Designing a minibinder against UPF0125 protein H8F01_17980

The target was UPF0125 protein H8F01_17980 from Gammaproteobacteria, or possibly one domain of it. The site lay across several strands and their adjoining loops.

Target sequence: MADRMTVEVVYATPAQRWLREVSLPVGSTVAEAIEASGLAREVPGLVVDPARLGVFSRKVTPDQLVGEGDRVEIYRPLMLDPKEARRRRAHEG

Starting binder, 73 residues: QISPEKLEELAKAFFFENIKNKGLSIEEIIEEAEKFFEKIFKKNYGVDDEEFSFYFNKIIIIFFDLYEEYKKQ

Co-folded model of the target and the binder:
């Protein structure tokens, strides 16, 4: 009988969270879980960075295997620009 | 290094202070948290921008988990 597992894939911004549950064959990778989730197609502008992935708050690589009940986390870069904060202060001036 | 347990502790304390005492939305809490935790992590833990981005993304996920639970109450 085919062995399958259930994993979650999550992505969040300050505005919204996307959470998907996927069923995958045992032996599937982080990359395969993300692809099965459809998040890269559903979330506008999402580009999955292979260096910015996690499972239970630990960094992982796309080729790493996932297990039953794992939660794959897709991280985004921080967009804060300290120069923007200085411009606001100078304008208040 | 900030452990997952410590990160959750800090996130939970900040979340409940702002949702209970200030009535902020989840989006407002995240905005205030970014300013607050950037200062704390850089000052007290020596975290650079890339490390902060990593930790803060985990905090956002924790905030949404807490918010979903809070809405049930």
């Amino acid at each position: 009988m085919a062995d399958r597992m259930t994993v979650e894939v999550v992505y969040a911004t300050p505005a919204q969270r996307w959470l998907r549950e996927v069923s995958l064959p045992v032996g599937s990778t982080v990359a395969e879980a993300i692809e099965a989730s459809g998040l890269a197609r559903e979330v506008p502008g999402l580009v999955v960075d292979p260096a910015r992935l996690g499972v239970f708050s630990r960094k992982v690589t796309p080729d790493q295997l996932v297990g039953e009940g794992d939660r794959v986390e897709i991280y985004r870069p921080l967009m804060l620009d300290p120069k923007e904060a200085r411009r606001r202060r100078a304008h208040e001036g | 290094q900030i452990s997952p347990e410590k990160l959750e502790e800090l996130a939970k304390a900040f979340f409940f202070e702002n949702i209970k005492n200030k009535g902020l939305s989840i989006e407002e809490i995240i905005e205030e948290a970014e300013k607050f935790f950037e200062k704390i992590f850089k000052k007290n833990y020596g975290v650079d921008d890339e490390e902060f981005s990593f930790y803060f993304n985990k905090i956002i996920i924790i905030f949404f988990d807490l918010y979903e639970e809070y809405k049930k109450q």

The binder's third helix lay over target V10, A12 and Y75, flanked by R17, R52 and R71, while its second helix reached target P14. Every structure and binding outcome here was computed, and none was measured.

Round 1 combined E34P, E50R and D65E, and was predicted to impair binding. No reliable bound arrangement emerged. D65, on helix 3, had formed salt bridges with target R17 and R71, which a longer acid might fit less well. Proline could also have disturbed helix 2, and arginine at 50 might have repelled target R52.

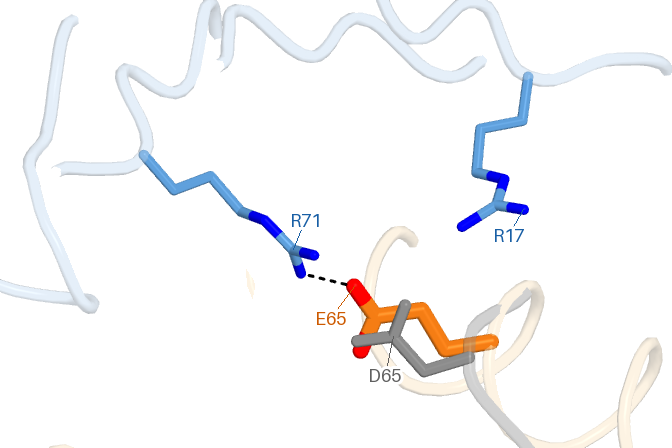
D65E near target R17 and R71, with the old side chain gray, the new one orange and target residues blue. Each close-up shows one of several predicted models, with close polar atoms joined by dashes; some don't hold up in repeat predictions, and the text doesn't count them.

Round 2 made K58M on helix 3, and predicted binding was greatly improved. Methionine gave up lysine's hydrogen bond to the backbone of target S57 but still lay against S57 and Y75. Binder P4 gained contact with target R58, and binder F54 with R52. An uncharged chain probably suited this aromatic, positively charged neighborhood better. This became the best design so far.

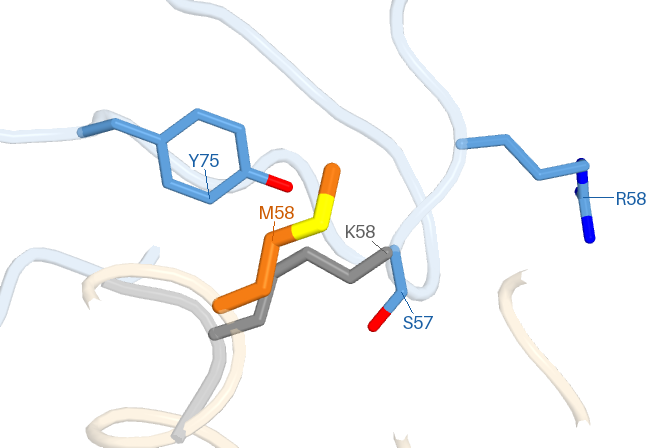
K58M with target S57, R58 and Y75.

In round 3, S53V, F54Q and N57W were strongly disfavored by the calculation. The binder could not be placed with confidence. These helix 3 changes removed the hydroxyl bonded to target R52, the ring against R52, K59 and Y75, and the amide beside R76, so any could have been responsible.

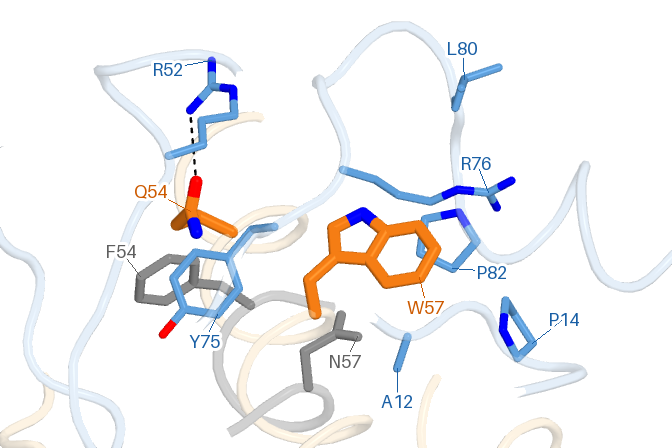
N57W and F54Q near target R52, Y75 and R76.

N57S alone, in round 4, was predicted to be neutral and was not kept. Serine still touched target Y75 but lost the hydrogen bond to R76, while binder I60 gained contact with A12. The amide appeared dispensable.

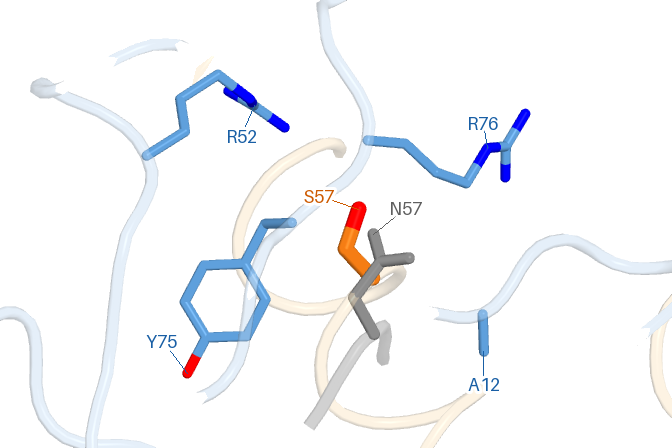
N57S with target A12, R52, Y75 and R76.

Round 5 tried I62L on helix 3, and predicted binding was essentially unchanged. Both side chains only grazed target S57, so their shape probably mattered little. Isoleucine stayed.

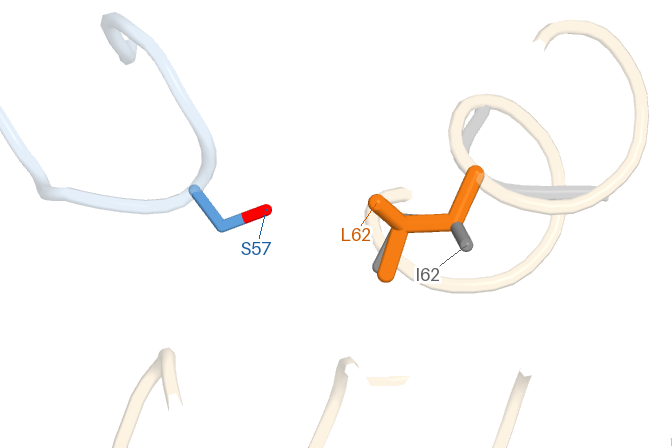
I62L beside target S57.

N57I, in round 6, was expected to hurt binding badly. The model no longer settled on a binding mode. Since serine had been tolerated, a branched, nonpolar side chain probably fitted poorly in the space by target Y75 and R76.

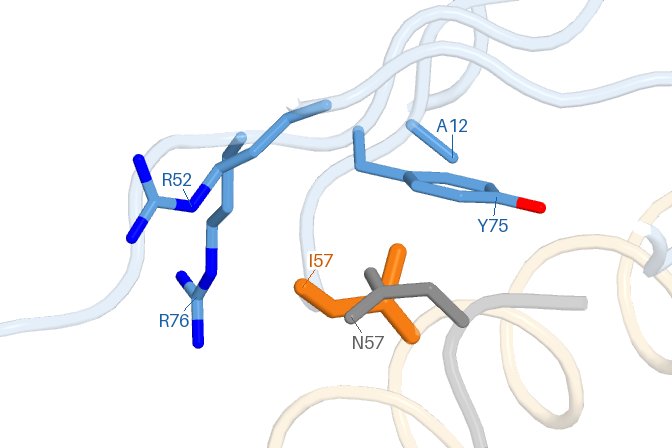
N57I near target Y75 and R76.

Round 7 brought P4L, I61H and F64L, and predicted binding was sharply reduced. The complex became uncertain. P4, on helix 1, had touched target S57 and R58. On helix 3, I61 had rested on target V10, E73 and Y75, and F64 on A12, Q16 and R17. A polar ring at 61 or a smaller residue at 64 could have spoiled this packing.

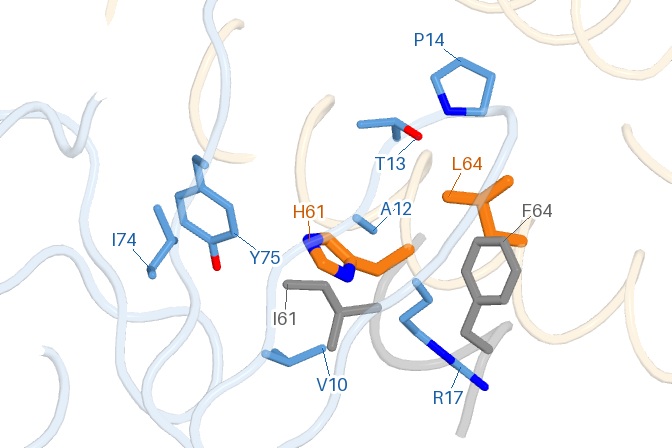
I61H and F64L near target V10, A12, R17 and Y75.

With I60A in round 8, predicted binding was about the same, and the change was dropped. Alanine on helix 3 lost contact with target P14, but binder E27 on helix 2 came against P14 and A15, perhaps compensating.

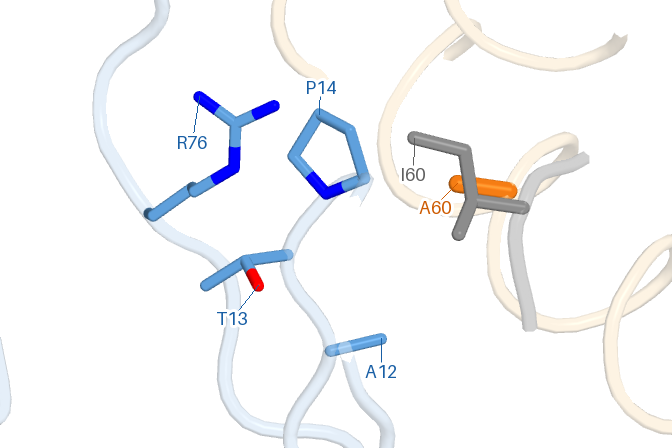
I60A near target A12, T13, P14 and R76.

Round 9 combined I30W, N57Y and I61M, which were predicted to be highly deleterious. No dependable complex was found. Large rings might have crowded target P14 from helix 2 and Y75 and R76 from helix 3, while methionine changed the shape presented to V10.

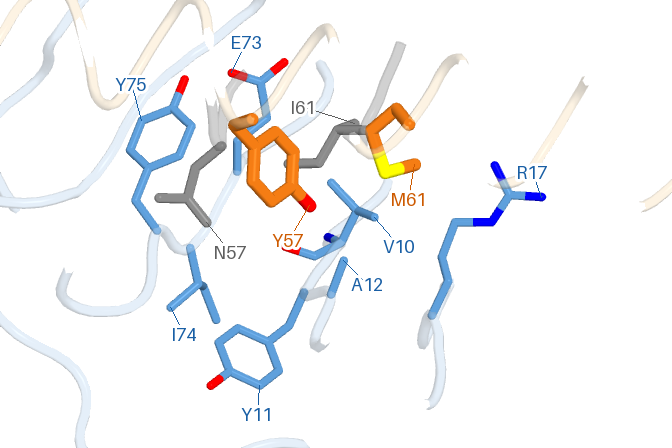
N57Y and I61M near target V10, E73 and Y75.

In round 10, I30V, I61V and E68Q were predicted to impair binding severely. The binder's placement was again unresolved. The valines shortened the side chains against target P14 and V10, and glutamine removed a negative charge near R17. These modest losses may have added up.

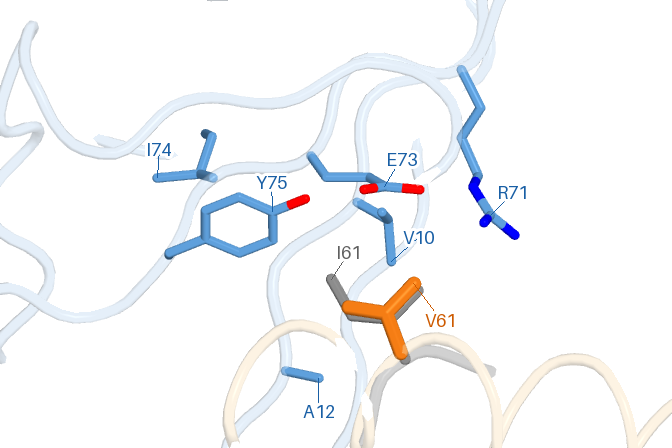
I61V near target V10, E73 and Y75.

Round 11 introduced F54L, F64Y and E68D on helix 3, and the calculation favored them. Leucine kept the contacts with target R52, K59 and Y75. Tyrosine preserved the packing against A12, Q16 and R17 and added hydrogen bonds to the backbone of P14 and Q16. Aspartate formed a salt bridge with R17, which glutamate had only brushed. The new polar contacts plausibly explained the gain, though no change was tested alone. All three were carried forward.

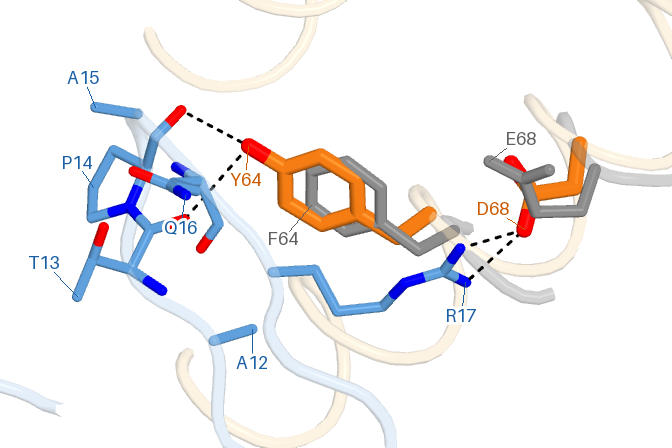
F64Y and E68D with target P14, Q16 and R17.

L7K on helix 1, in round 12, was predicted to be neutral. Leucine had skimmed target S57, and lysine hydrogen-bonded to its backbone. The extra bond brought no evident benefit, so leucine stayed.

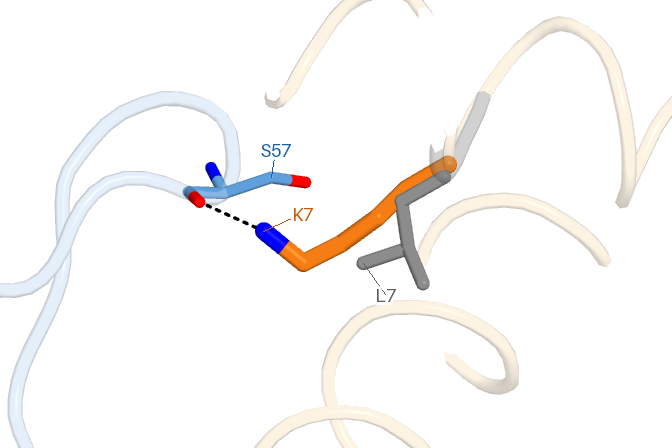
L7K beside target S57.

Round 13 made E17K, S25T and N57S, and predicted binding improved. Neither position 17 on helix 1 nor position 25 in a loop made lasting target contact. Serine at 57 this time kept both the Y75 contact and the hydrogen bond to the R76 backbone, and binder I60 gained contact with target A12. With N57S earlier neutral on its own, the contacts did not clearly explain the gain. This became the best design so far.

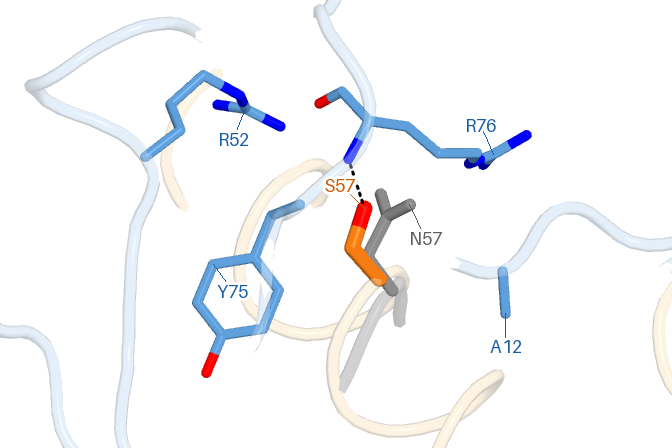
N57S with target A12, Y75 and R76.

Q1H, E31D and F36Y, in round 14, left predicted binding about unchanged and were not adopted. Position 1 at the terminus and position 36 on helix 2 stayed off the interface, and D31, also on helix 2, came only just within reach of target P14.

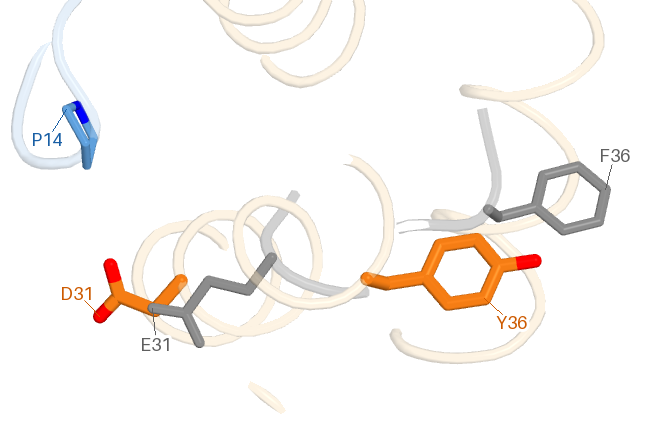
E31D and F36Y, with target P14.

Round 15 tried D49H, I61A and D65W on helix 3, and these were expected to hurt greatly. No convincing binding mode remained. Alanine removed most of the side chain covering target V10, E73 and Y75, and tryptophan could not make the salt bridges to R17 and R71. Either seemed a likelier cause than position 49, which had only grazed target L78.

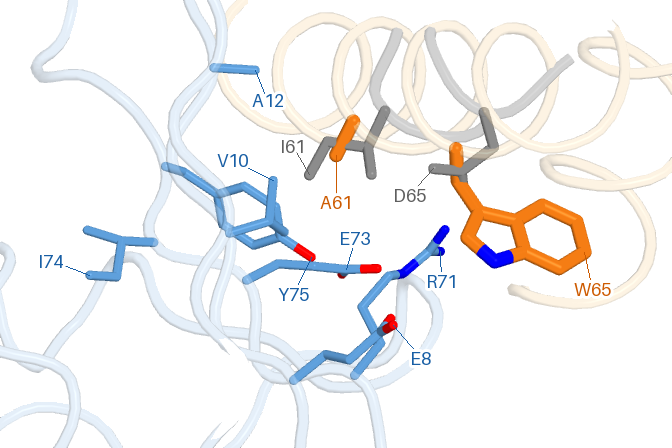
I61A and D65W near target V10, R71, E73 and Y75.

In round 16, E8R, L24K and the reversion S57N were together predicted to be neutral. Binder R8, on helix 1, gained a hydrogen bond to the backbone of target F56, while K24, in a loop, made no lasting contact. Asparagine at 57 added packing and hydrogen bonding with target R76. More contacts did not mean better predicted binding, and the set was not kept.

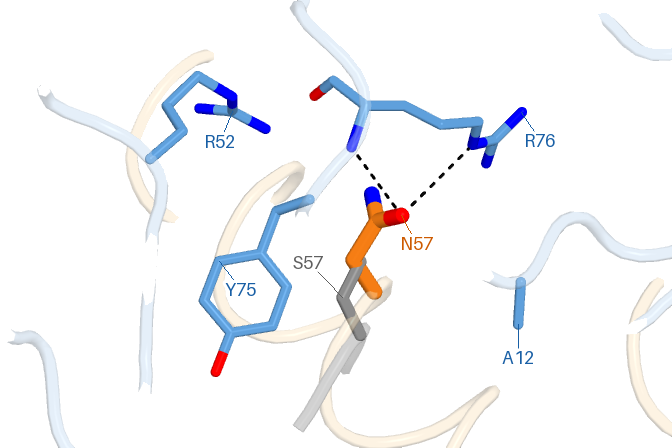
S57N with target Y75 and R76.

Round 17 combined L54E, M58D and I61K, and was heavily disfavored by the calculation. The binder had no well-defined position. All three helix 3 residues had covered target Y75, and charges there would probably have been costly to bury.

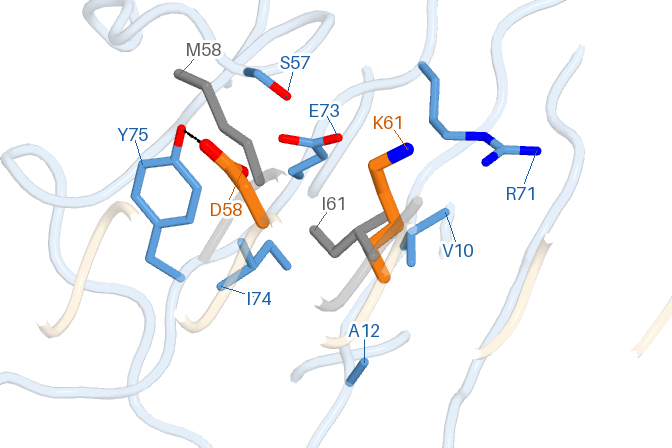
I61K and M58D near target V10, S57, E73 and Y75.

The best design overall came from round 13 and carried E17K, S25T, F54L, N57S, K58M, F64Y and E68D. Its modelled interface was confident, and its predicted binding was far better than that of the starting design.

Final sequence: QISPEKLEELAKAFFFKNIKNKGLTIEEIIEEAEKFFEKIFKKNYGVDDEEFSLYFSMIIIIFYDLYDEYKKQ

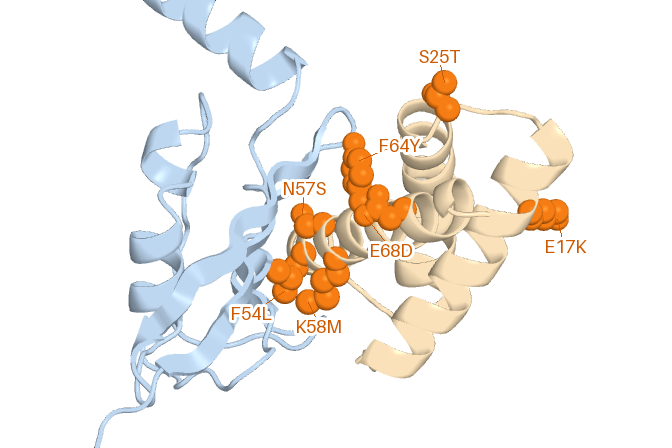
The whole final complex, with the target pale blue, the binder pale orange and side chains that differ from the start as orange spheres.

The predictions favored a binder whose third helix covered target Y75 and V10 with nonpolar side chains: leucine or phenylalanine at 54, methionine at 58 and isoleucine at 61. Methionine at 58 gave the only large gain traceable to one change. Every design that replaced I61 fared much worse, although each carried other changes too. Binder position 57 suited a small polar residue, serine or asparagine, able to reach the target's R76 backbone.

Around this core, the favored design had tyrosine at 64 bonding to the target backbone from T13 to Q16, aspartates at 65 and 68 facing the R17 and R71 patch, serine at 53 bonding to R52, and isoleucines at 30 and 60 against P14, though 60 tolerated alanine. The calculations argued against branched nonpolar or bulky residues at 57 and against charges over Y75, and they offered little reward for extra hydrogen bonds from helix 1.